Designing a nanobody against an archaeal MoaD/ThiS family protein

How can a nanobody grip a surface that mixes oily side chains with charged ones? This site, on an archaeal MoaD/ThiS family protein, spans helices and loops where leucine, isoleucine and tryptophan lie among acidic and basic residues. A binder must cover the nonpolar parts without depriving polar groups of hydrogen-bond partners.

Target sequence: MHTKIKVQLVGPIAHSTGLKTLEIELQKENAKLSDLLETLSNRLPQLRNHLIEWATKPGSFIVSVDGEVVRDAGKPLNGGETVLIAPVLVGGSVQEMRVRCLNCGGRIDVPAGASEVLCPSCGTGFLVSWVSPSQPKIRGVKR

Starting nanobody: QVQLQESGGGLVQAGGSLRLSCAASGNPSAFAAIGWYRQAPGKEREFVAAILGSRVTSYADSVKGRFTISRDNAKNTVYLQMNSLKPEDTAVYYCASNRQTYWGQGTQVTVSS

In silico complex, binder last:
Amino acid sequence: MHTKIKVQLVGPIAHSTGLKTLEIELQKENAKLSDLLETLSNRLPQLRNHLIEWATKPGSFIVSVDGEVVRDAGKPLNGGETVLIAPVLVGGSVQEMRVRCLNCGGRIDVPAGASEVLCPSCGTGFLVSWVSPSQPKIRGVKR
Amino acid sequence: QVQLQESGGGLVQAGGSLRLSCAASGNPSAFAAIGWYRQAPGKEREFVAAILGSRVTSYADSVKGRFTISRDNAKNTVYLQMNSLKPEDTAVYYCASNRQTYWGQGTQVTVSS
């Protein structure tokens, strides 16, 4: 059985590997995201530490499957999915700073100086810190 | 819903070995990646080891070469084999899943000199 997955790498991850896209075939019944990440770690050793770090704690990048941000490595893969590995976007904007929801990938506009935000798409709450007056960063999930 | 249970802690002499277990119940997808952490009295919790899938592992420098993480998929259990134990390894050991969303209650490891 061949589970073909399209992988897209964005930002520093693409730069460090020299690849923006690649196709991975998983020869496993009931393949999961963890099988893909394990295969990627072996094929692209530069990603190994990033992928295991993502899988074991909140971090500076996201993984999405067909546009839906994934929260755990056990998500089933059926073949034909596109898996995106991208940095969490942190930075300034014109009036409100924006971050990506670590749960669903939706855009969250962060009022200046806010210490917490709710994702308008899925309702997940996050704690926020500010690395500069215009650069919010998600520090963790609010209980 | 996921519950994690550590076991296998105890008192051991320096140079000895222990095998910790982290058993998961509930959603089996939570078992795809597991991390071990430890916290000694008066210190911050620190990373010990992690496993992604079946064979992609990572270790803290302080335990590399002495500790081995592995898994038994049939039992939904991750193991931490700790060899050549030192008094510095004394701590409560925790396993965590789903990117540190779920934590076990911890198991005490005490290494006497």
């Amino acid at each position: 059985m061949h589970t073909k997955i399209k992988v897209q790498l964005v930002g520093p991850i693409a730069h460090s590997t020299g690849l923006k896209t690649l196709e991975i075939e998983l020869q496993k019944e009931n393949a999961k995201l963890s099988d893909l990440l394990e295969t990627l770690s072996n094929r692209l050793p530069q990603l190994r530490n990033h992928l295991i770090e993502w899988a074991t704690k909140p971090g500076s990048f996201i993984v999405s499957v067909d546009g839906e941000v994934v929260r755990d490595a056990g998500k089933p893969l059926n073949g034909g999915e596109t898996v995106l590995i991208a940095p969490v976007l942190v930075g300034g904007s014109v009036q409100e700073m924006r971050v990506r929801c670590l749960n669903c990938g939706g855009r969250i506009d962060v009022p200046a100086g806010a210490s917490e935000v709710l994702c308008p798409s899925c309702g997940t709450g996050f704690l926020v810190s500010w690395v500069s007056p215009s650069q919010p960063k998600i520090r963790g999930v609010k209980r | 819903q996921v519950q994690l249970q550590e076991s296998g802690g105890g008192l051991v002499q320096a140079g000895g070995s222990l095998r910790l277990s982290c058993a998961a119940s509930g959603n089996p997808s939570a078992f795809a990646a597991i991390g071990w952490y430890r916290q000694a009295p008066g210190k911050e919790r620190e990373f010990v080891a992690a496993i992604l899938g079946s064979r992609v592992t990572s270790y803290a420098d302080s335990v590399k070469g002495r500790f081995t993480i592995s898994r038994d998929n049939a039992k939904n259990t991750v193991y931490l084999q700790m060899n050549s134990l030192k008094p510095e390894d004394t701590a409560v050991y925790y396993c965590a899943s789903n990117r540190q969303t779920y934590w076990g209650q911890g198991t005490q490891v005490t290494v006497s000199s």

All structures and outcomes here are computed, not measured, and real binding may differ. Numbering is sequential along each chain, without an antibody scheme. Every edit is in the binder, and each mutant is built from and compared with the reference, the best design so far.

By your best estimate, do G53F in CDR2 and N98H and R99E in CDR3 together strengthen, weaken or preserve binding? Prediction: they weaken it greatly. The pose shifts. F53 lies against the target's S34, L37, E38 and A73, and H98 hydrogen-bonds to its A55. However, E99 gives up arginine's hold on target W54, A55 and K57, and CDR1 loses contact with target A73 and G74. No single edit can be blamed.

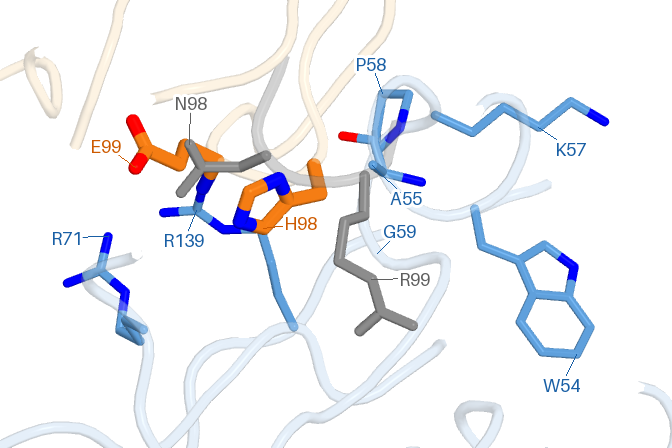
R99E and N98H near target W54, A55 and R71, with the old binder overlaid on the new pose, old side chains gray, new ones orange and target residues blue. The close-ups each come from a single predicted structure, whose polar contacts are dashed; the text counts only contacts that most of the models share.

Verdict on G53R, S58P and N98T? Prediction: strongly detrimental. In the reference, G53 grazes the target's S34 and E38, S58 rests on its I52, and N98 brushes its D72. The mutant has no reliable pose, so contacts cannot explain the loss.

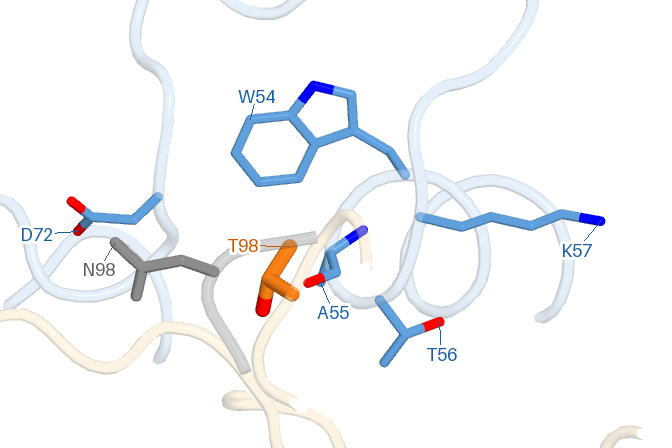
N98T overlaid on the reference pose, near target W54, A55 and D72.

Does the mutant with G53A, N98V and Q100E retain less affinity than the reference? Prediction: yes, far less. The original Q100 lies against the target's K57 and P58. An acid near lysine might seem attractive, but no dependable complex emerges, and the effects of the edits cannot be separated.

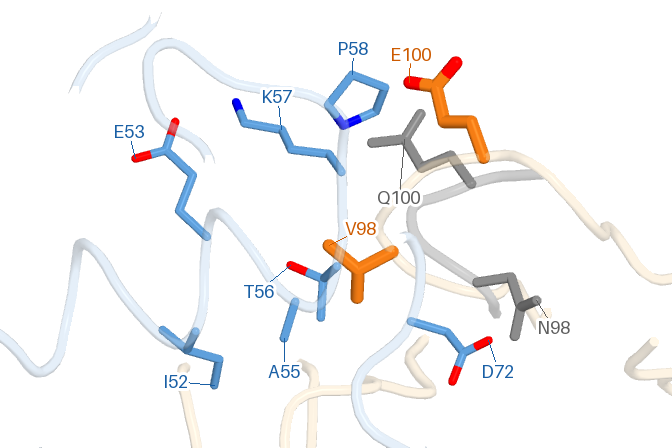
Q100E and N98V overlaid on the reference pose, near target K57, P58 and D72.

Is the L52Y mutant worse at binding than the reference? Prediction: yes, much worse. Binder L52, in CDR2, nestles among the target's S34, L37, L51, I52 and A55, a mostly nonpolar helical patch. With tyrosine the pose becomes uncertain, suggesting that its large, hydroxyl-tipped ring does not fit.

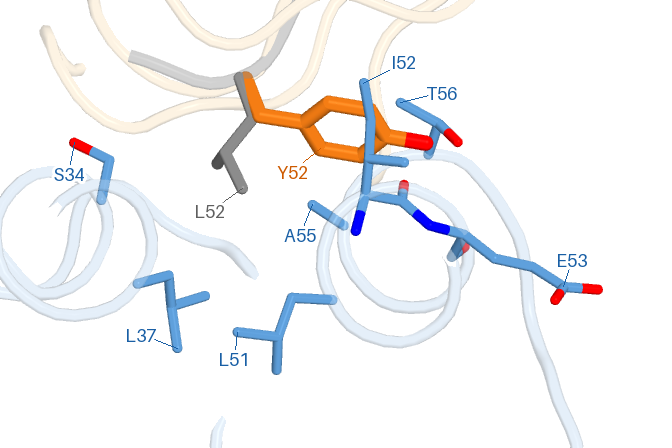
L52Y overlaid on the reference pose, among target L37, L51, I52 and A55.

Would you expect T57K, in CDR2, to strengthen, weaken or preserve binding? Prediction: it roughly preserves it. Either residue hydrogen-bonds to the target's R48 through its own backbone, which may be why the side chain matters little. Binder S54 loses its side-chain bond to target E38 at no evident cost.

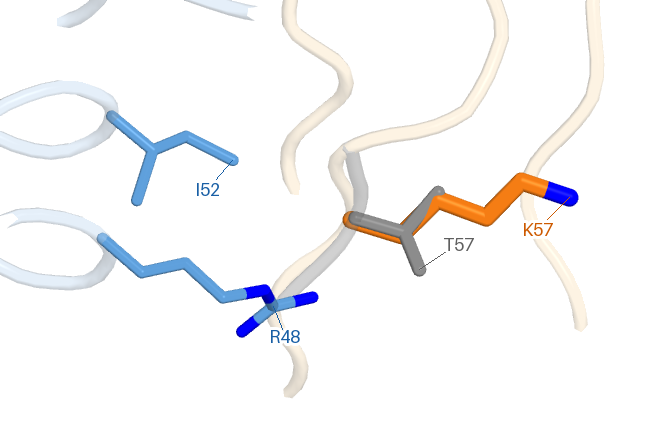
T57K beside target R48 and I52.

Verdict on R55S, in CDR2? Prediction: beneficial. Despite its complementary charge, arginine bonds to the target's E38 only through the binder backbone. Serine keeps that hydrogen bond and adds one from its hydroxyl, so a short, well-placed donor seems more useful than a long, charged one. R55S joins the reference.

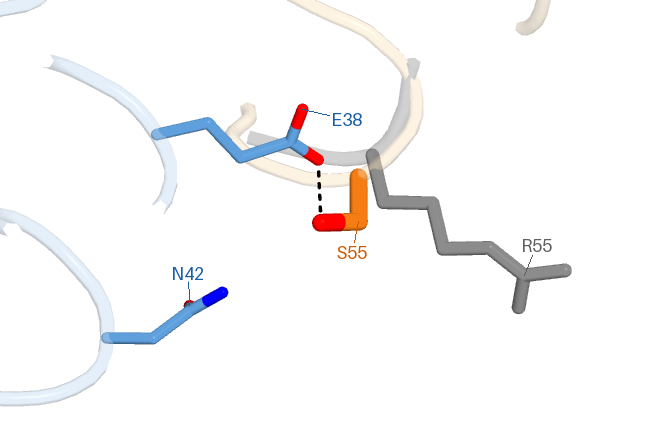
R55S beside target E38 and N42.

Does the S29Q mutant retain less affinity than the reference? Prediction: no, about the same. This CDR1 edit trades a hydrogen bond to the target's D72 for contact with its P76, while still touching its G74. The changes may cancel, and the reference stands.

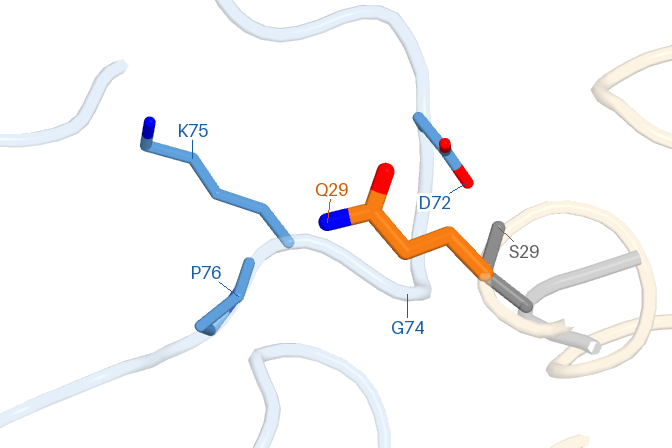
S29Q near target D72, G74 and P76.

Is the mutant combining S29Q, S58G and R99Q worse at binding than the reference? Prediction: no, it is better. Q29 stays on the target's G74, while G58 nearly lets go of its I52. Q99 loses target K57 but keeps arginine's contacts with W54, A55 and R71, and adds a backbone-to-backbone hydrogen bond with A55. Binder F47 and Q100 now engage target T56, although some packing elsewhere is lost.

Removing a positive charge near target R71 may help. S29Q alone is neutral, but nothing isolates the other edits, and all three are carried forward.

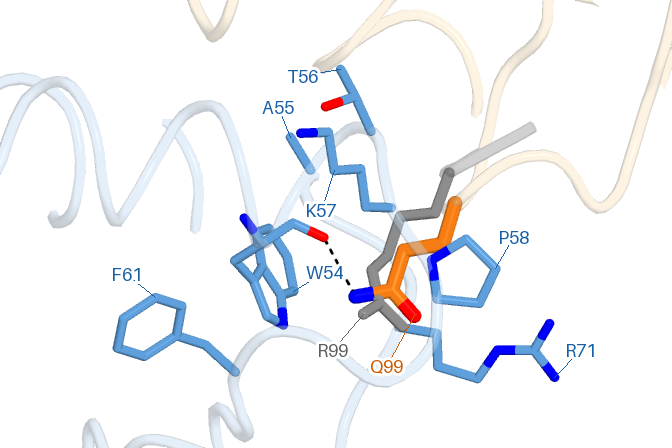
R99Q among target W54, A55, K57 and R71.

What is your estimate for Q100G: stronger, weaker or unchanged binding? Prediction: much weaker. Q100 hydrogen-bonds to the backbone of the target's T56 and leans on its P58, whereas glycine makes no lasting contact. The edit probably removes an anchor and may also loosen CDR3.

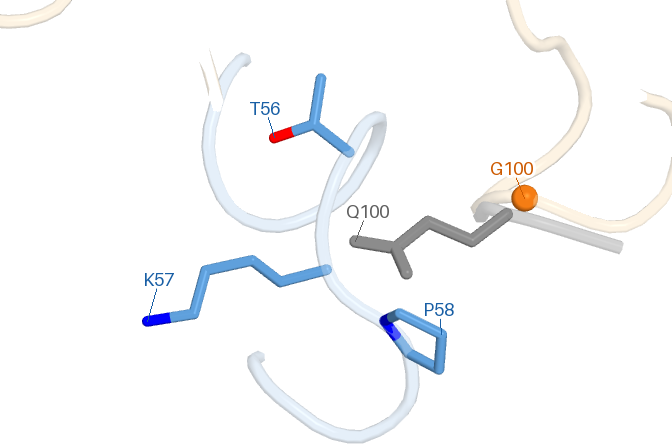
Q100G beside target T56, K57 and P58.

Verdict on G35W in CDR1, with L52S and G53V? Prediction: strongly detrimental. These edits add bulk where glycines skim the target's T56, S34 and E38, and remove the leucine covering its L37 and L51. Either crowding or lost nonpolar contact could be responsible, but there is no trustworthy pose to tell which.

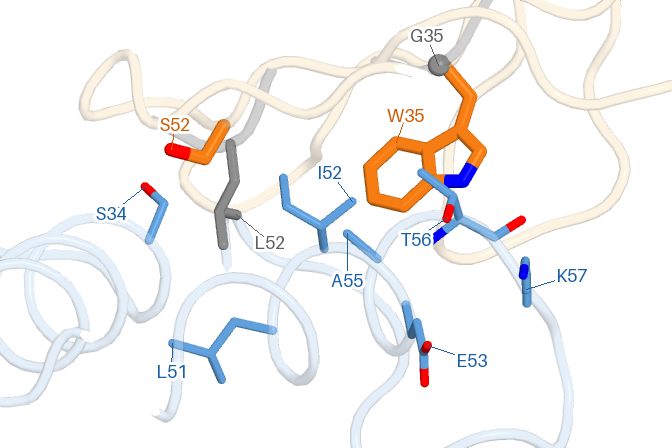
L52S and G35W overlaid on the reference pose, near target S34, L51 and T56.

Does the L52I mutant retain less affinity than the reference? Prediction: no, it holds more. Isoleucine keeps the contacts with target S34, L37 and L51 and also reaches A55, which leucine no longer touches in the reference. Binder Y37 settles against target T56, and binder N98 moves from target D72 to W54 and A55. With size and oiliness unchanged, the different branching probably fits better. L52I is kept.

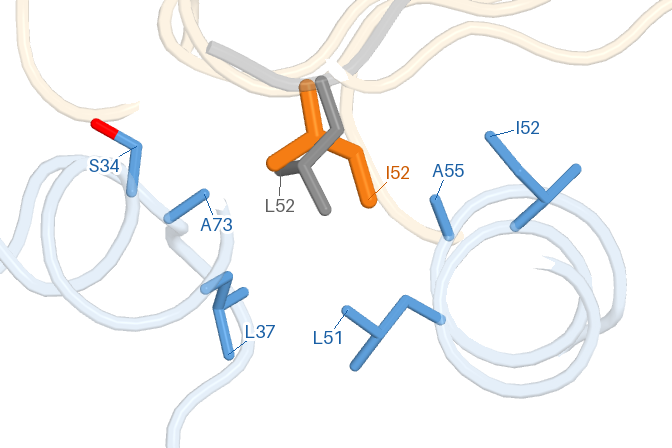
L52I among target S34, L37, L51 and A55.

Is the S54D mutant worse at binding than the reference? Prediction: no, it is about equivalent. Aspartate brings a negative charge close to the target's E38, normally an unfavorable pairing. Yet the binder's backbone hydrogen bond to E38 survives, and appears to be what counts at this CDR2 position. The reference keeps serine.

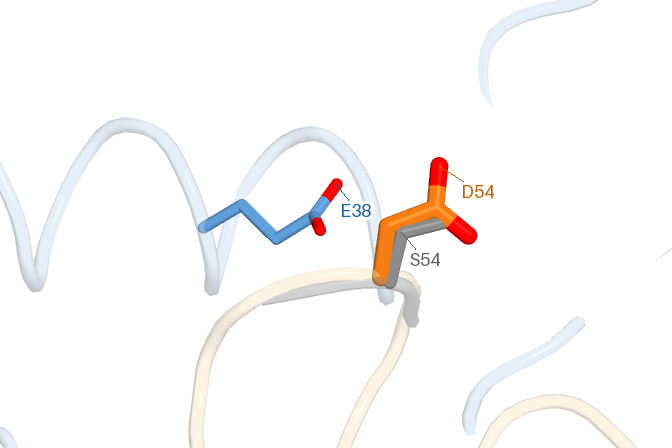
S54D beside target E38.

Do you expect I52Y to strengthen, weaken or preserve binding? Prediction: it weakens it sharply. The binder's isoleucine sits against target S34, L37, L51 and A55, and tyrosine again leaves no credible pose. The repeat in a different background supports the idea that this patch prefers a compact aliphatic group.

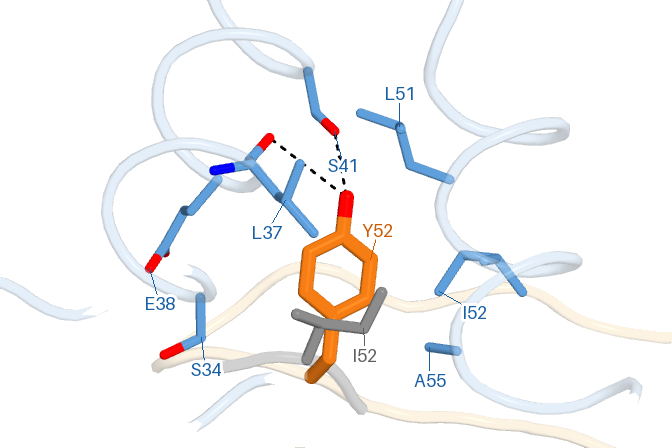
I52Y overlaid on the reference pose, among target S34, L37, L51 and A55.

Verdict on G53L? Prediction: strongly detrimental. Leucine presses on the target's S34, L37 and E38, but the neighboring binder I52 loses S34 and L37, and binder Y37 leaves target T56. The added side chain seems to displace better contacts. Every mutant replacing G53 has fared badly, though only this one isolates the position.

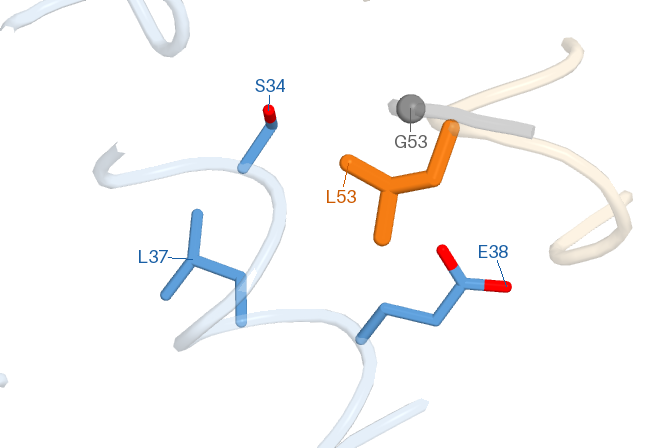
G53L against target S34, L37 and E38.

Does the V56E mutant retain less affinity than the reference? Prediction: yes, far less. In CDR2, valine packs against the target's E38 and S41, while glutamate gains a hydrogen bond to S41 and a salt bridge with R48. Meanwhile, binder S54 loses its backbone bond to target E38, and binder N98 slips off target W54 and A55. Lost packing and an acid placed near E38 may outweigh the salt bridge.

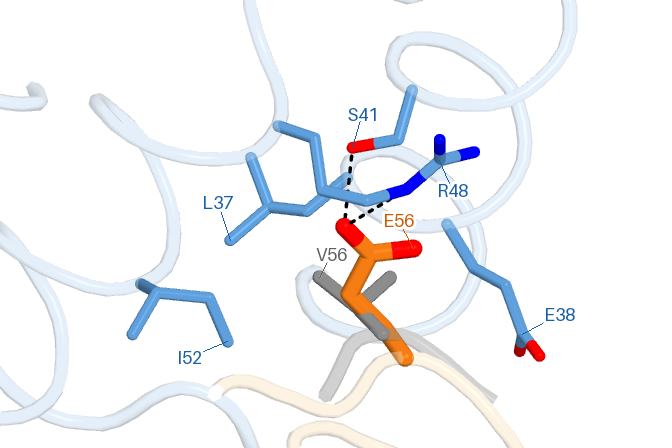
V56E among target E38, S41 and R48.

Is the A30L mutant worse at binding than the reference? Prediction: no, it is comparable. In CDR1, alanine only brushes the target's D72, and leucine makes fuller contact. An oily group presumably gains little against a charged one, and the edit is not kept.

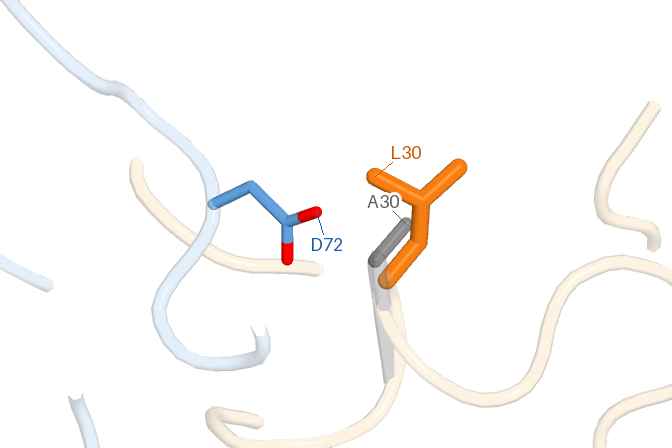
A30L beside target D72.

By your estimate, does S54F strengthen, weaken or preserve binding? Prediction: it more or less preserves it. The backbone hydrogen bond to the target's E38 remains, and the ring adds no contact. Serine, aspartate and phenylalanine perform alike, as expected if the backbone does the work. The reference is unchanged.

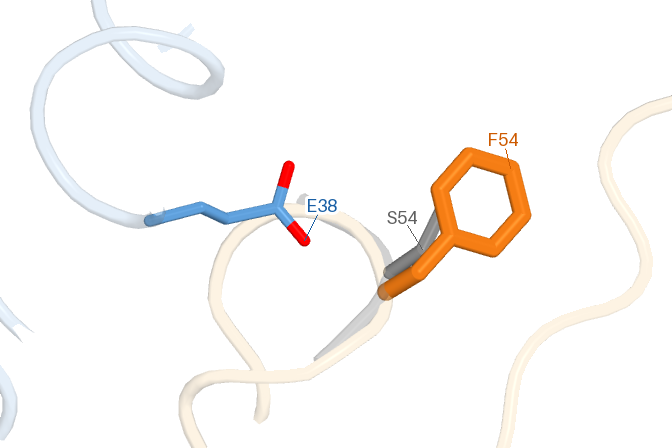
S54F beside target E38.

The best design overall carries S29Q, L52I, R55S, S58G and R99Q. It is predicted to bind far better than the start, with a confidently modelled interface.

Final nanobody: QVQLQESGGGLVQAGGSLRLSCAASGNPQAFAAIGWYRQAPGKEREFVAAIIGSSVTGYADSVKGRFTISRDNAKNTVYLQMNSLKPEDTAVYYCASNQQTYWGQGTQVTVSS

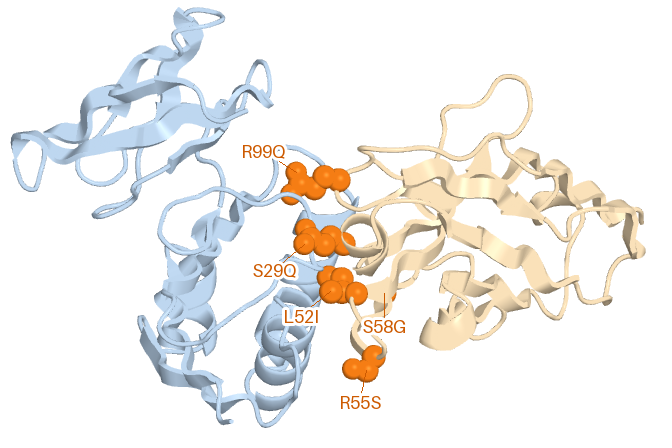
The final complex, with the target pale blue, the binder pale orange and side chains that differ from the start as orange spheres.

So what does this target want? In CDR2, the predictions favor a compact aliphatic residue at binder position 52, with isoleucine the best tried, against target L37, L51 and A55. They favor glycine beside it at 53, serine at 55 to hydrogen-bond with target E38, and valine at 56 against target E38 and S41. Positions 54 and 57 tolerate the side chains tried.

In CDR3, they favor glutamine at 100 to hold target T56 and P58. Neutral amides at 98 and 99 engage target W54, A55 and R71, though neither position is tested alone. Binder framework residues Y37 and F47 cover target T56, and CDR1 rests on target A73 and G74.

The predictions argue against tyrosine at binder position 52, added bulk at 53, glutamate at 56 and removing the side chain at 100. Here a new contact, even a salt bridge, can be expected to cost more than it gains if it disturbs the packing and backbone bonds around it.